# A nanobody against an HTH MerR-type domain protein, one design at a time

The starting design is a 115-residue nanobody whose three CDR loops sit against a mostly helical surface of the target, an HTH MerR-type domain-containing protein from Gammaproteobacteria. All structures and outcomes here are computed, and none has been confirmed by experiment.

Target sequence: MYIGEVAKKTGLSIKAIRLYEERGLITLPPRKGRYRYYNASHVEILNLIKEAKSLGSTLSQLEAVIVYDNGEVDWPKIESFLIKLKCQLTQQTEILKERIGKVDACLSAINSCPTMLDSAPKGRE

Starting nanobody: QLQLVESGGGLVQAGGSMRLSCAASRNIASDAMGWHRQAPGKQRELVAKIKDSFIAYADSVKGRFTISRDNTKNTVYLQMNSLKVEDTAVYYCAAFDFITFQAYWGQGTQVTVSS

A model of the two together, with the target as the first chain:
Amino acid sequence: MYIGEVAKKTGLSIKAIRLYEERGLITLPPRKGRYRYYNASHVEILNLIKEAKSLGSTLSQLEAVIVYDNGEVDWPKIESFLIKLKCQLTQQTEILKERIGKVDACLSAINSCPTMLDSAPKGRE
Amino acid sequence: QLQLVESGGGLVQAGGSMRLSCAASRNIASDAMGWHRQAPGKQRELVAKIKDSFIAYADSVKGRFTISRDNTKNTVYLQMNSLKVEDTAVYYCAAFDFITFQAYWGQGTQVTVSS
Repeated sequence: MYIGEVAKKTGLSIKAIRLYEERGLITLPPRKGRYRYYNASHVEILNLIKEAKSLGSTLSQLEAVIVYDNGEVDWPKIESFLIKLKCQLTQQTEILKERIGKVDACLSAINSCPTMLDSAPKGRE
Repeated sequence: QLQLVESGGGLVQAGGSMRLSCAASRNIASDAMGWHRQAPGKQRELVAKIKDSFIAYADSVKGRFTISRDNTKNTVYLQMNSLKVEDTAVYYCAAFDFITFQAYWGQGTQVTVSS
């Protein structure tokens, strides 16, 4: 498929797709005539880059993780990175749950008694 | 949308063999495919996975189970040899679509290994 269809399928700009090619995050596409012709594997990696960035990964992190051997991406290395990302997001979730618990305790103190002291925060998960 | 339908489960004696099949509703050549299992009262665990040329197995099944796929039939297989009572579980086929970034699960097939 040509770059216009790739951009449509991935939701990435043409500029972003060319940048990721230049950075070696996708393999160099063959040419069909004078134009680059992308395959399904290119679209998979482009979608992975888009999704990982939306989840808080940086381009520099992905450059270290998305590596190729004989034209095939190292999926085990990508998996290890995603496991680490999941751990980081899980830890952030626990921090946010704790913050929500503090807000709930404040709201309980306000709603339960006008003279209630803010000395017994509501329980946390 | 991707539908996965497992088949080939049933009752087998310990030391026996069984082959599970997972029929997909579309081409799965690009998907990460896997088999998971859940024994009664236990958490679901990965058994085997395949993505491109990369294959991995859980330690408990390594050397006994083989994952494969036939992209012309949109089917993933799990060949299970030297079955143990511990292998008794519901076996689920799973797929991950990197184009849509979504996971899909089959309904599962029961495998029962009797001593």

Numbering runs sequentially along each chain, without an antibody scheme. In CDR1, S30 reaches the target's E44. In CDR2, K49 and K51 pair with target glutamates, while D52, S53 and F54 gather around the target's E72, W75 and P76. In CDR3, F98, I99 and F101 lie along the target helix from V43 to E51. Every substitution below is in the nanobody, and "the parent" means the best design so far.

## The CDR2 and CDR3 contacts

The first design makes two substitutions, F to I at position 54 and F to Y at position 101. In the parent, F54 rests against the target's E72, W75 and P76, and F101 against its L48 and E51. Against the target, this form is predicted to perform far worse than the parent. It has no reliable modelled placement. Isoleucine may lack the flat face that suits the target's tryptophan and proline, but either substitution could be responsible.

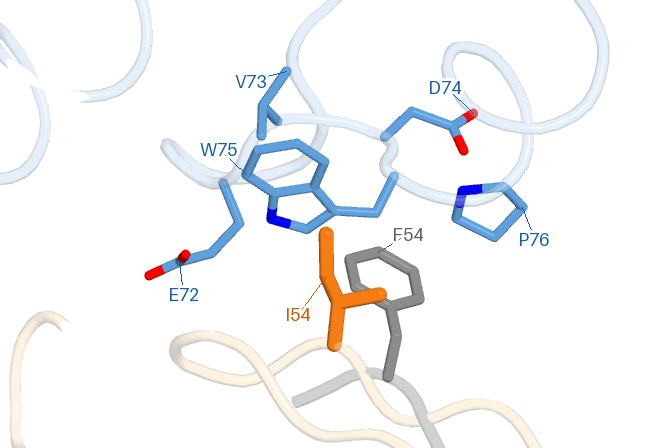
F to I at position 54, with the old side chain in gray, the new one in orange and target residues including E72, W75 and P76 in blue. Throughout, dashed lines are the polar contacts of just the one model drawn; a bond that most other predictions lack is treated as absent in the text.

Next comes I to P at position 99. I99 touches the target's V43 and makes a backbone hydrogen bond to its N47. Scoring the proline variant suggests poorer binding. Its contacts are uncertain, but proline restricts the backbone and has no amide hydrogen, so it plausibly disturbs the loop's fit against the helix.

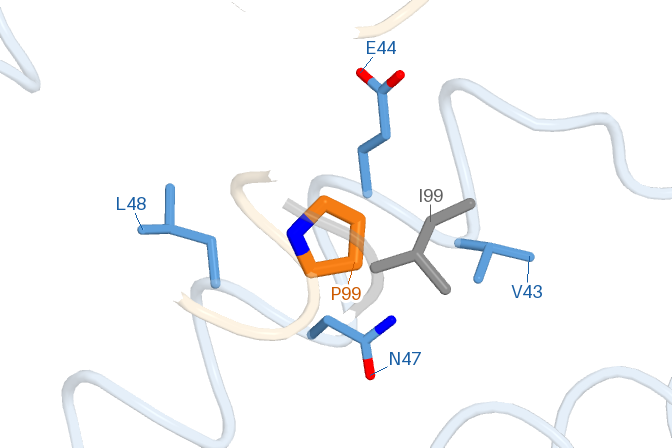
I to P at position 99, laid onto the parent's pose beside target V43, E44, N47 and L48.

Another design combines D to K at position 52 with S to Y at position 53. D52 hydrogen-bonds to the target's W75 and sits near the like-charged E72, to which the nanobody's S53 bonds through both backbone and side chain. Predicted affinity is compromised, and no dependable pose emerges. Any benefit from reversing the charge may be outweighed by replacing a small, well-bonded serine with a bulky ring.

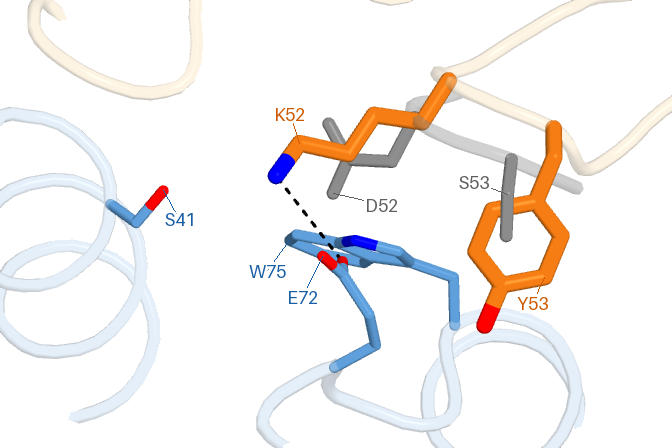
D to K at position 52 and S to Y at position 53, with target S41, E72 and W75.

Within CDR3, F to Y at position 98 comes with F to V at position 101. F98 lies against the target's E44 and W75, and F101 against its L48 and E51. Next to the parent, this variant is expected to bind much worse. Its placement is unresolved. Burying a hydroxyl at 98 could be costly, as could shortening the side chain at 101.

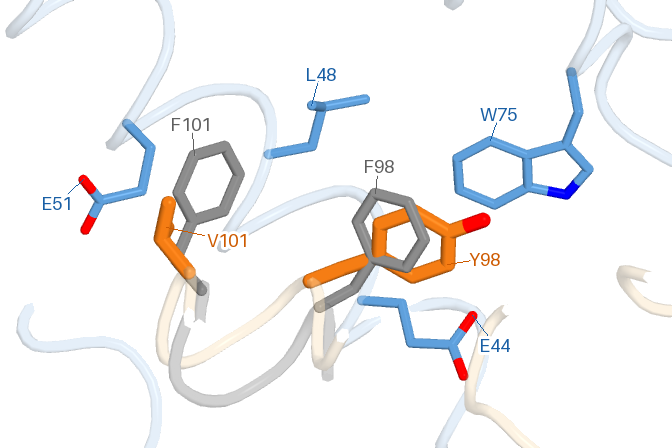
F to Y at position 98 and F to V at position 101, overlaid on the parent's pose with target E44, L48, E51 and W75.

The next pair is K to R at position 51 and F to H at position 98. Both original residues contact the target's E44 and W75, with K51 forming a salt bridge to the glutamate. Against the parent, the variant loses heavily on predicted affinity and cannot be placed with confidence. Arginine keeps the charge, so the trouble may lie in its bulkier tip or in histidine's smaller, more polar ring.

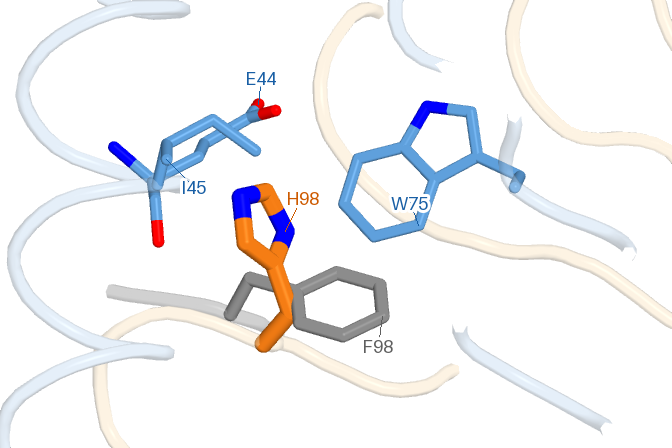
F to H at position 98, set onto the parent's pose near target E44, I45 and W75.

## Polar contacts with the target's glutamates

Now take S to T at position 30 and D to T at position 52. S30 hydrogen-bonds to the target's E44, while D52 bonds to its W75 and lies close to its E72. This form is predicted to perform on a par with the parent, which stays in place. T30 only grazes the target's E44, and T52 hydrogen-bonds to its E72. A small loss may cancel a small gain, or neither change may matter much.

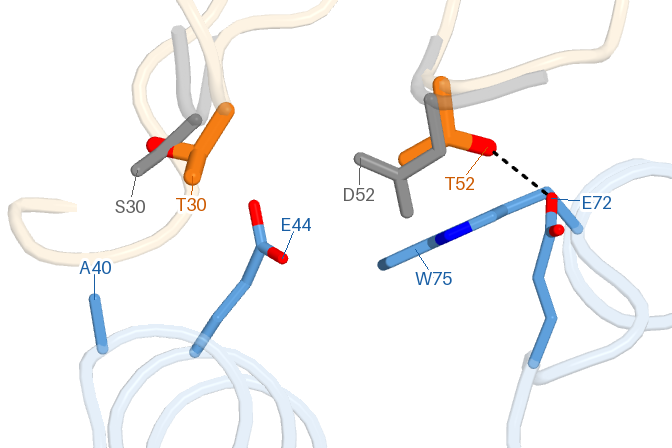
S to T at position 30 and D to T at position 52, with target A40, E44, E72 and W75.

K to H at position 49 is paired with F to E at position 101. K49 forms a salt bridge with the target's E79, and F101 covers its L48 and E51. Scoring suggests far poorer binding, with no trustworthy pose to inspect. Charge is a reasonable explanation, since mostly neutral histidine is a weak partner for glutamate and the new acid at 101 would face the target's E51.

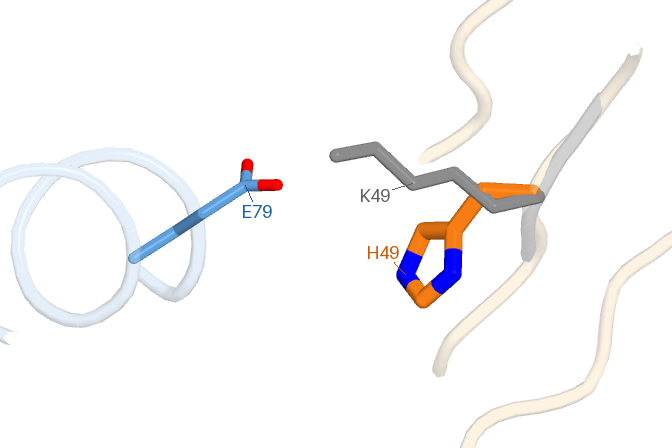
K to H at position 49, laid onto the parent's pose opposite target E79.

## Around the target's E44 and W75

S to L at position 53 and F to M at position 98 replace the serine bonded to the target's E72 and the ring against its E44 and W75. Computed affinity is severely compromised, and the binding arrangement is unclear. Leucine cannot make serine's side-chain hydrogen bond, and flexible methionine may be a poor substitute for a rigid ring.

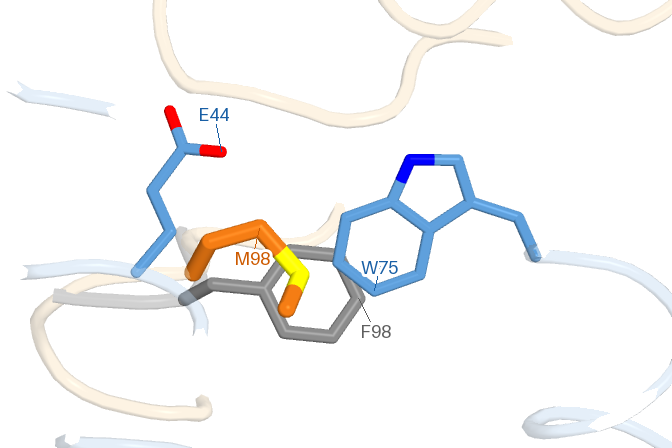
F to M at position 98, with target E44 and W75.

The same sites next take S to Y at position 53 and F to V at position 98, again altering the contacts with the target's E72, E44 and W75. Compared with the parent, this variant is modelled to bind far worse. Without a settled pose, one can only infer that tyrosine crowds the target's loop, that valine leaves a gap, or both.

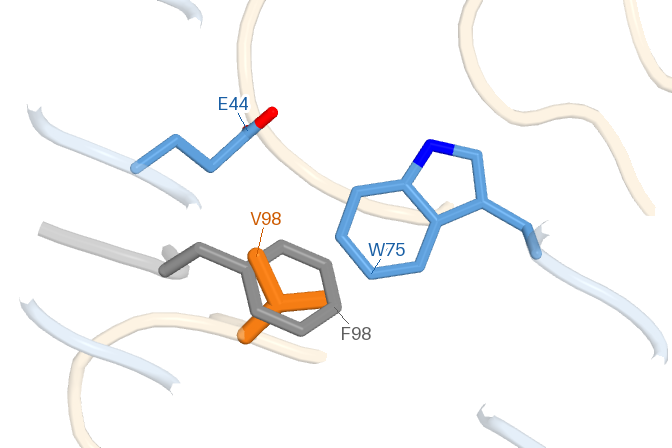
F to V at position 98, beside target E44 and W75.

In CDR2, K to V at position 51 accompanies D to W at position 52. K51 pairs with the target's E44 and leans on its W75, which is also the hydrogen-bond partner of the nanobody's D52. The variant loses to the parent by a wide margin on predicted affinity. Its contacts cannot be read reliably, but the missing positive charge and the added bulk are both plausible causes.

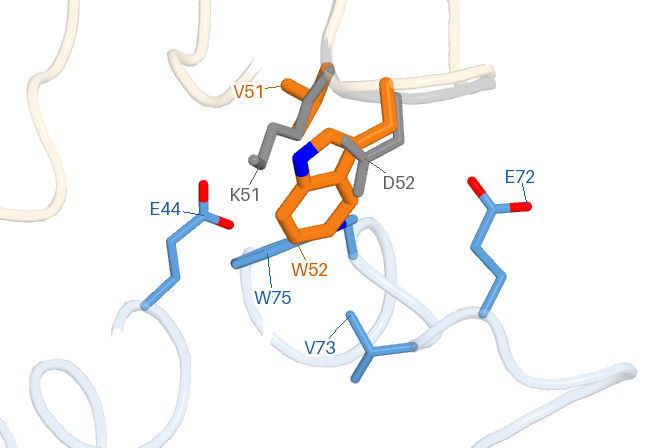
K to V at position 51 and D to W at position 52, superimposed on the parent's pose with target E44, E72, V73 and W75.

K to E at position 49 comes with I to T at position 99. K49 pairs with the target's E79, and I99 meets its V43 and N47. This form is predicted to perform much worse than the parent and finds no convincing placement. The charge reversal probably turns attraction into repulsion, while threonine offers less hydrophobic surface to the target's V43.

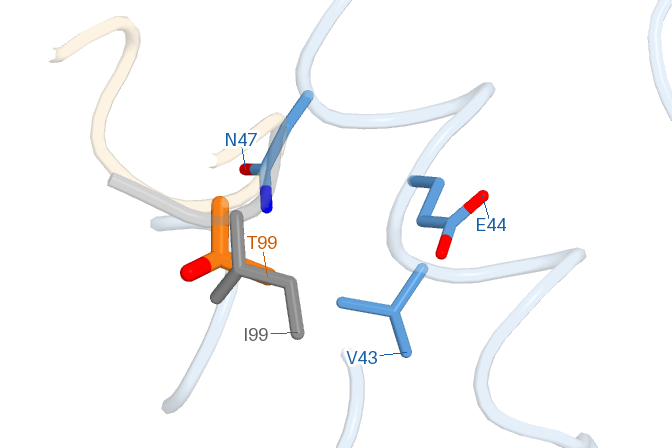
I to T at position 99, laid onto the parent's pose with target V43, E44 and N47.

F to L at position 98 changes only the ring that rests on the target's E44 and W75. Scoring it suggests poorer binding. The pose is uncertain, but this time the loss belongs to one position. Because leucine is also hydrophobic, the site seems to need phenylalanine's size or flat shape as well.

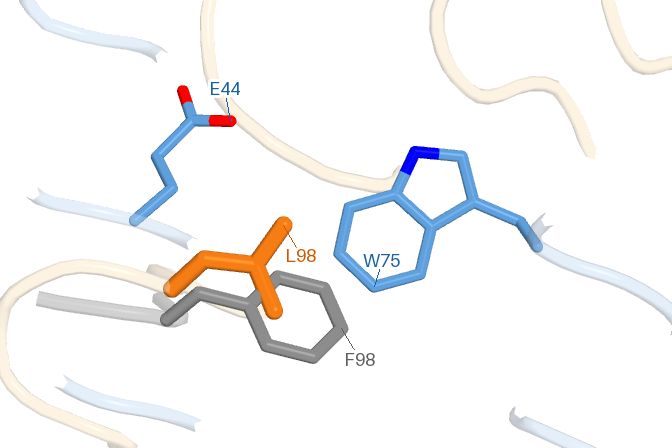
F to L at position 98, with target E44 and W75.

K to I at position 51 likewise stands alone, replacing the lysine that pairs with the target's E44 and lies along its W75. Predicted affinity is compromised. I51 still touches the target's W75, but the salt bridge is gone. The nanobody's S30 and D52 also lose their hydrogen bonds, and D52 no longer sits near the target's E72. The lysine therefore seems to supply charge and help position nearby contacts.

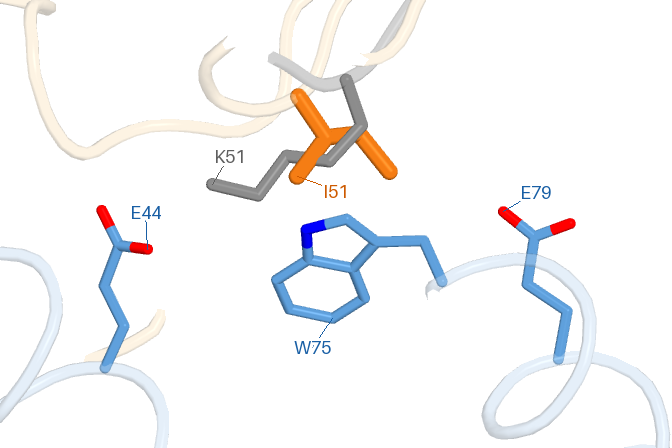
K to I at position 51, with target E44, W75 and E79.

In CDR1, S to R at position 30 replaces the serine that hydrogen-bonds to the target's E44. Next to the parent, this variant is predicted to bind better, and it becomes the new parent. R30 forms a salt bridge with the target's E44 and both touches and hydrogen-bonds to its S41. Length and positive charge probably explain the gain, since serine and threonine offer neither.

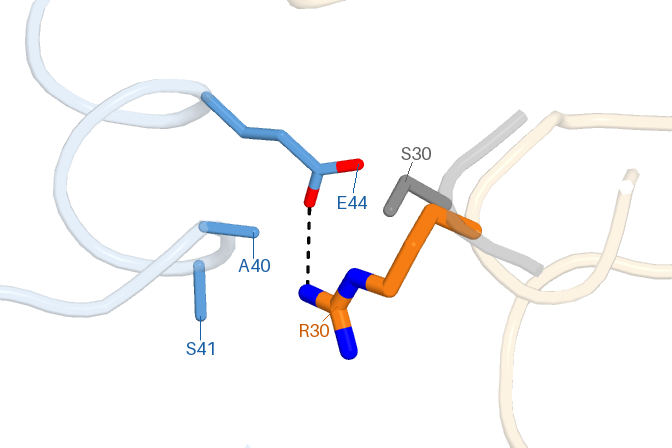
S to R at position 30, with target A40, S41 and E44.

## Position 54 and the CDR3 loop

With R30 carried forward, the next substitution is F to V at position 54, where the ring contacts the target's E72, W75 and P76. Against the parent, the variant loses badly on computed affinity, and its placement is unreliable. As with the earlier isoleucine design, a short branched side chain probably cannot cover the surface that a ring does.

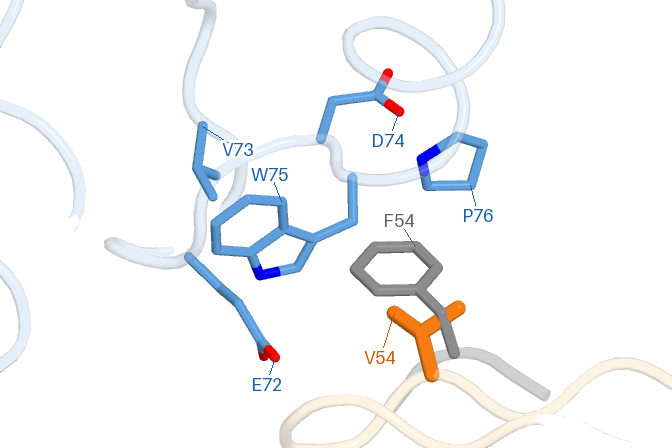
F to V at position 54, with the target stretch from E72 to P76.

F to Y at position 54 is combined with F to M at position 101. The first ring meets the target's E72, W75 and P76, and the second its L48 and E51. This form is predicted to perform better than the parent, and both substitutions are kept. Y54 lies against the target's W75, P76 and E79 and hydrogen-bonds to that glutamate, while M101 contacts its N47 and E51. The nanobody's F98 also gains a backbone hydrogen bond to target N47, and its I99 reaches target A40. Extending the ring's reach may help, as may a resettled CDR3, but the two cannot be separated.

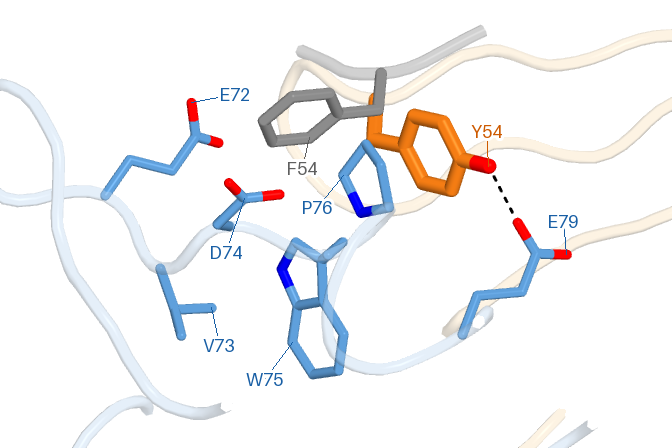
F to Y at position 54, with target residues including E72, W75, P76 and E79.

On that parent come Y to V at position 54 and F to Y at position 98. Y54 engages the target's W75, P76 and E79, and F98 its E44, W75 and N47. Scoring suggests far poorer binding, and the new contacts are undetermined. Valine at 54 is already costly alone in the earlier design, so this says little about tyrosine at 98.

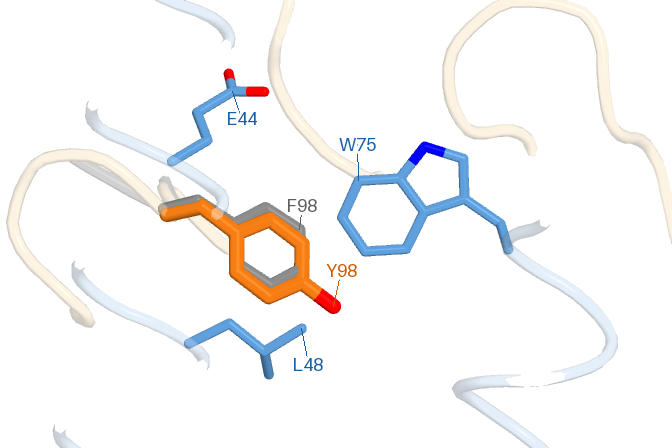
F to Y at position 98, with target E44, L48 and W75.

Y to W at position 54 is paired with D to S at position 97. Y54 rests on the target's W75 and P76 and bonds to its E79, whereas D97 has no consistent target contact. Predicted affinity is improved, and both substitutions are kept. W54 covers the target's W75, P76 and E79 without the hydrogen bond, and the nanobody's D52 now presses against target E72. The broader ring may more than repay the lost bond. S97 makes no lasting contact either, but it could contribute through loop shape or by removing negative charge near an acidic surface.

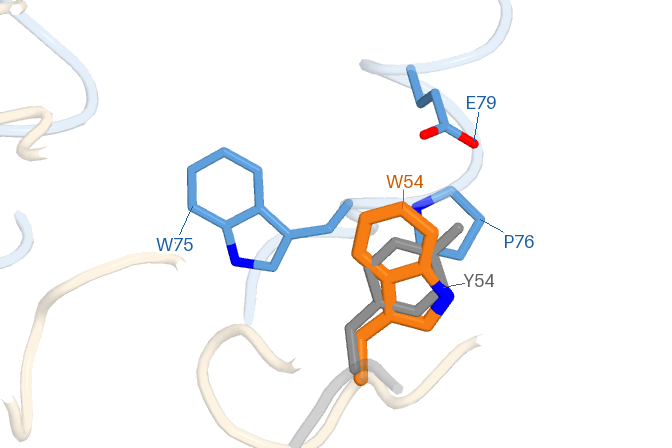
Y to W at position 54, with target W75, P76 and E79.

## The whole interface

That design is the best of the series, with a confidently modelled interface and far better predicted binding than the start. It carries S to R at position 30, F to W at position 54, D to S at position 97 and F to M at position 101.

Final nanobody: QLQLVESGGGLVQAGGSMRLSCAASRNIARDAMGWHRQAPGKQRELVAKIKDSWIAYADSVKGRFTISRDNTKNTVYLQMNSLKVEDTAVYYCAAFSFITMQAYWGQGTQVTVSS

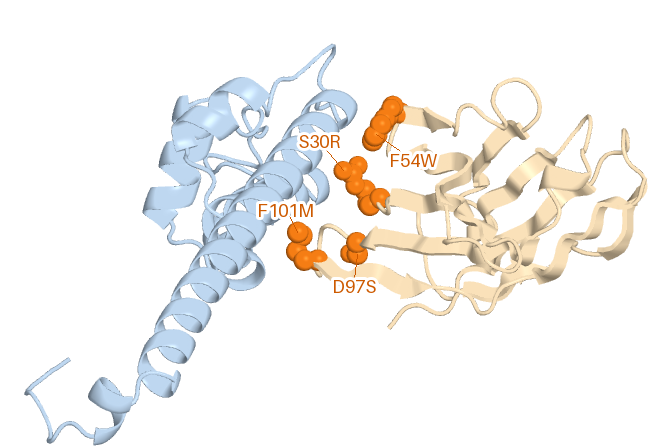
The final complex, with the target in pale blue, the nanobody in pale orange and the side chains that differ from the start as orange spheres.

The predictions favor a binder that meets the target's glutamates with positive charge and surrounds its W75 with aromatic rings. On the nanobody, the clearest preferences are arginine at 30 and lysine at 51 facing target E44, a large aromatic at 54, phenylalanine at 98, and isoleucine over proline at 99. Lysine at 49, serine at 53 and methionine at 101 also look suitable, though those positions only ever change alongside another. Position 52 appears to accept aspartate or threonine.

The predictions disfavor short branched side chains at 54, giving up the ring at 98 and removing the charge at 51. With less certainty, they also argue against bulky residues at 52 and 53, and against acids at 49 or 101, where they would face the target's E79 and E51.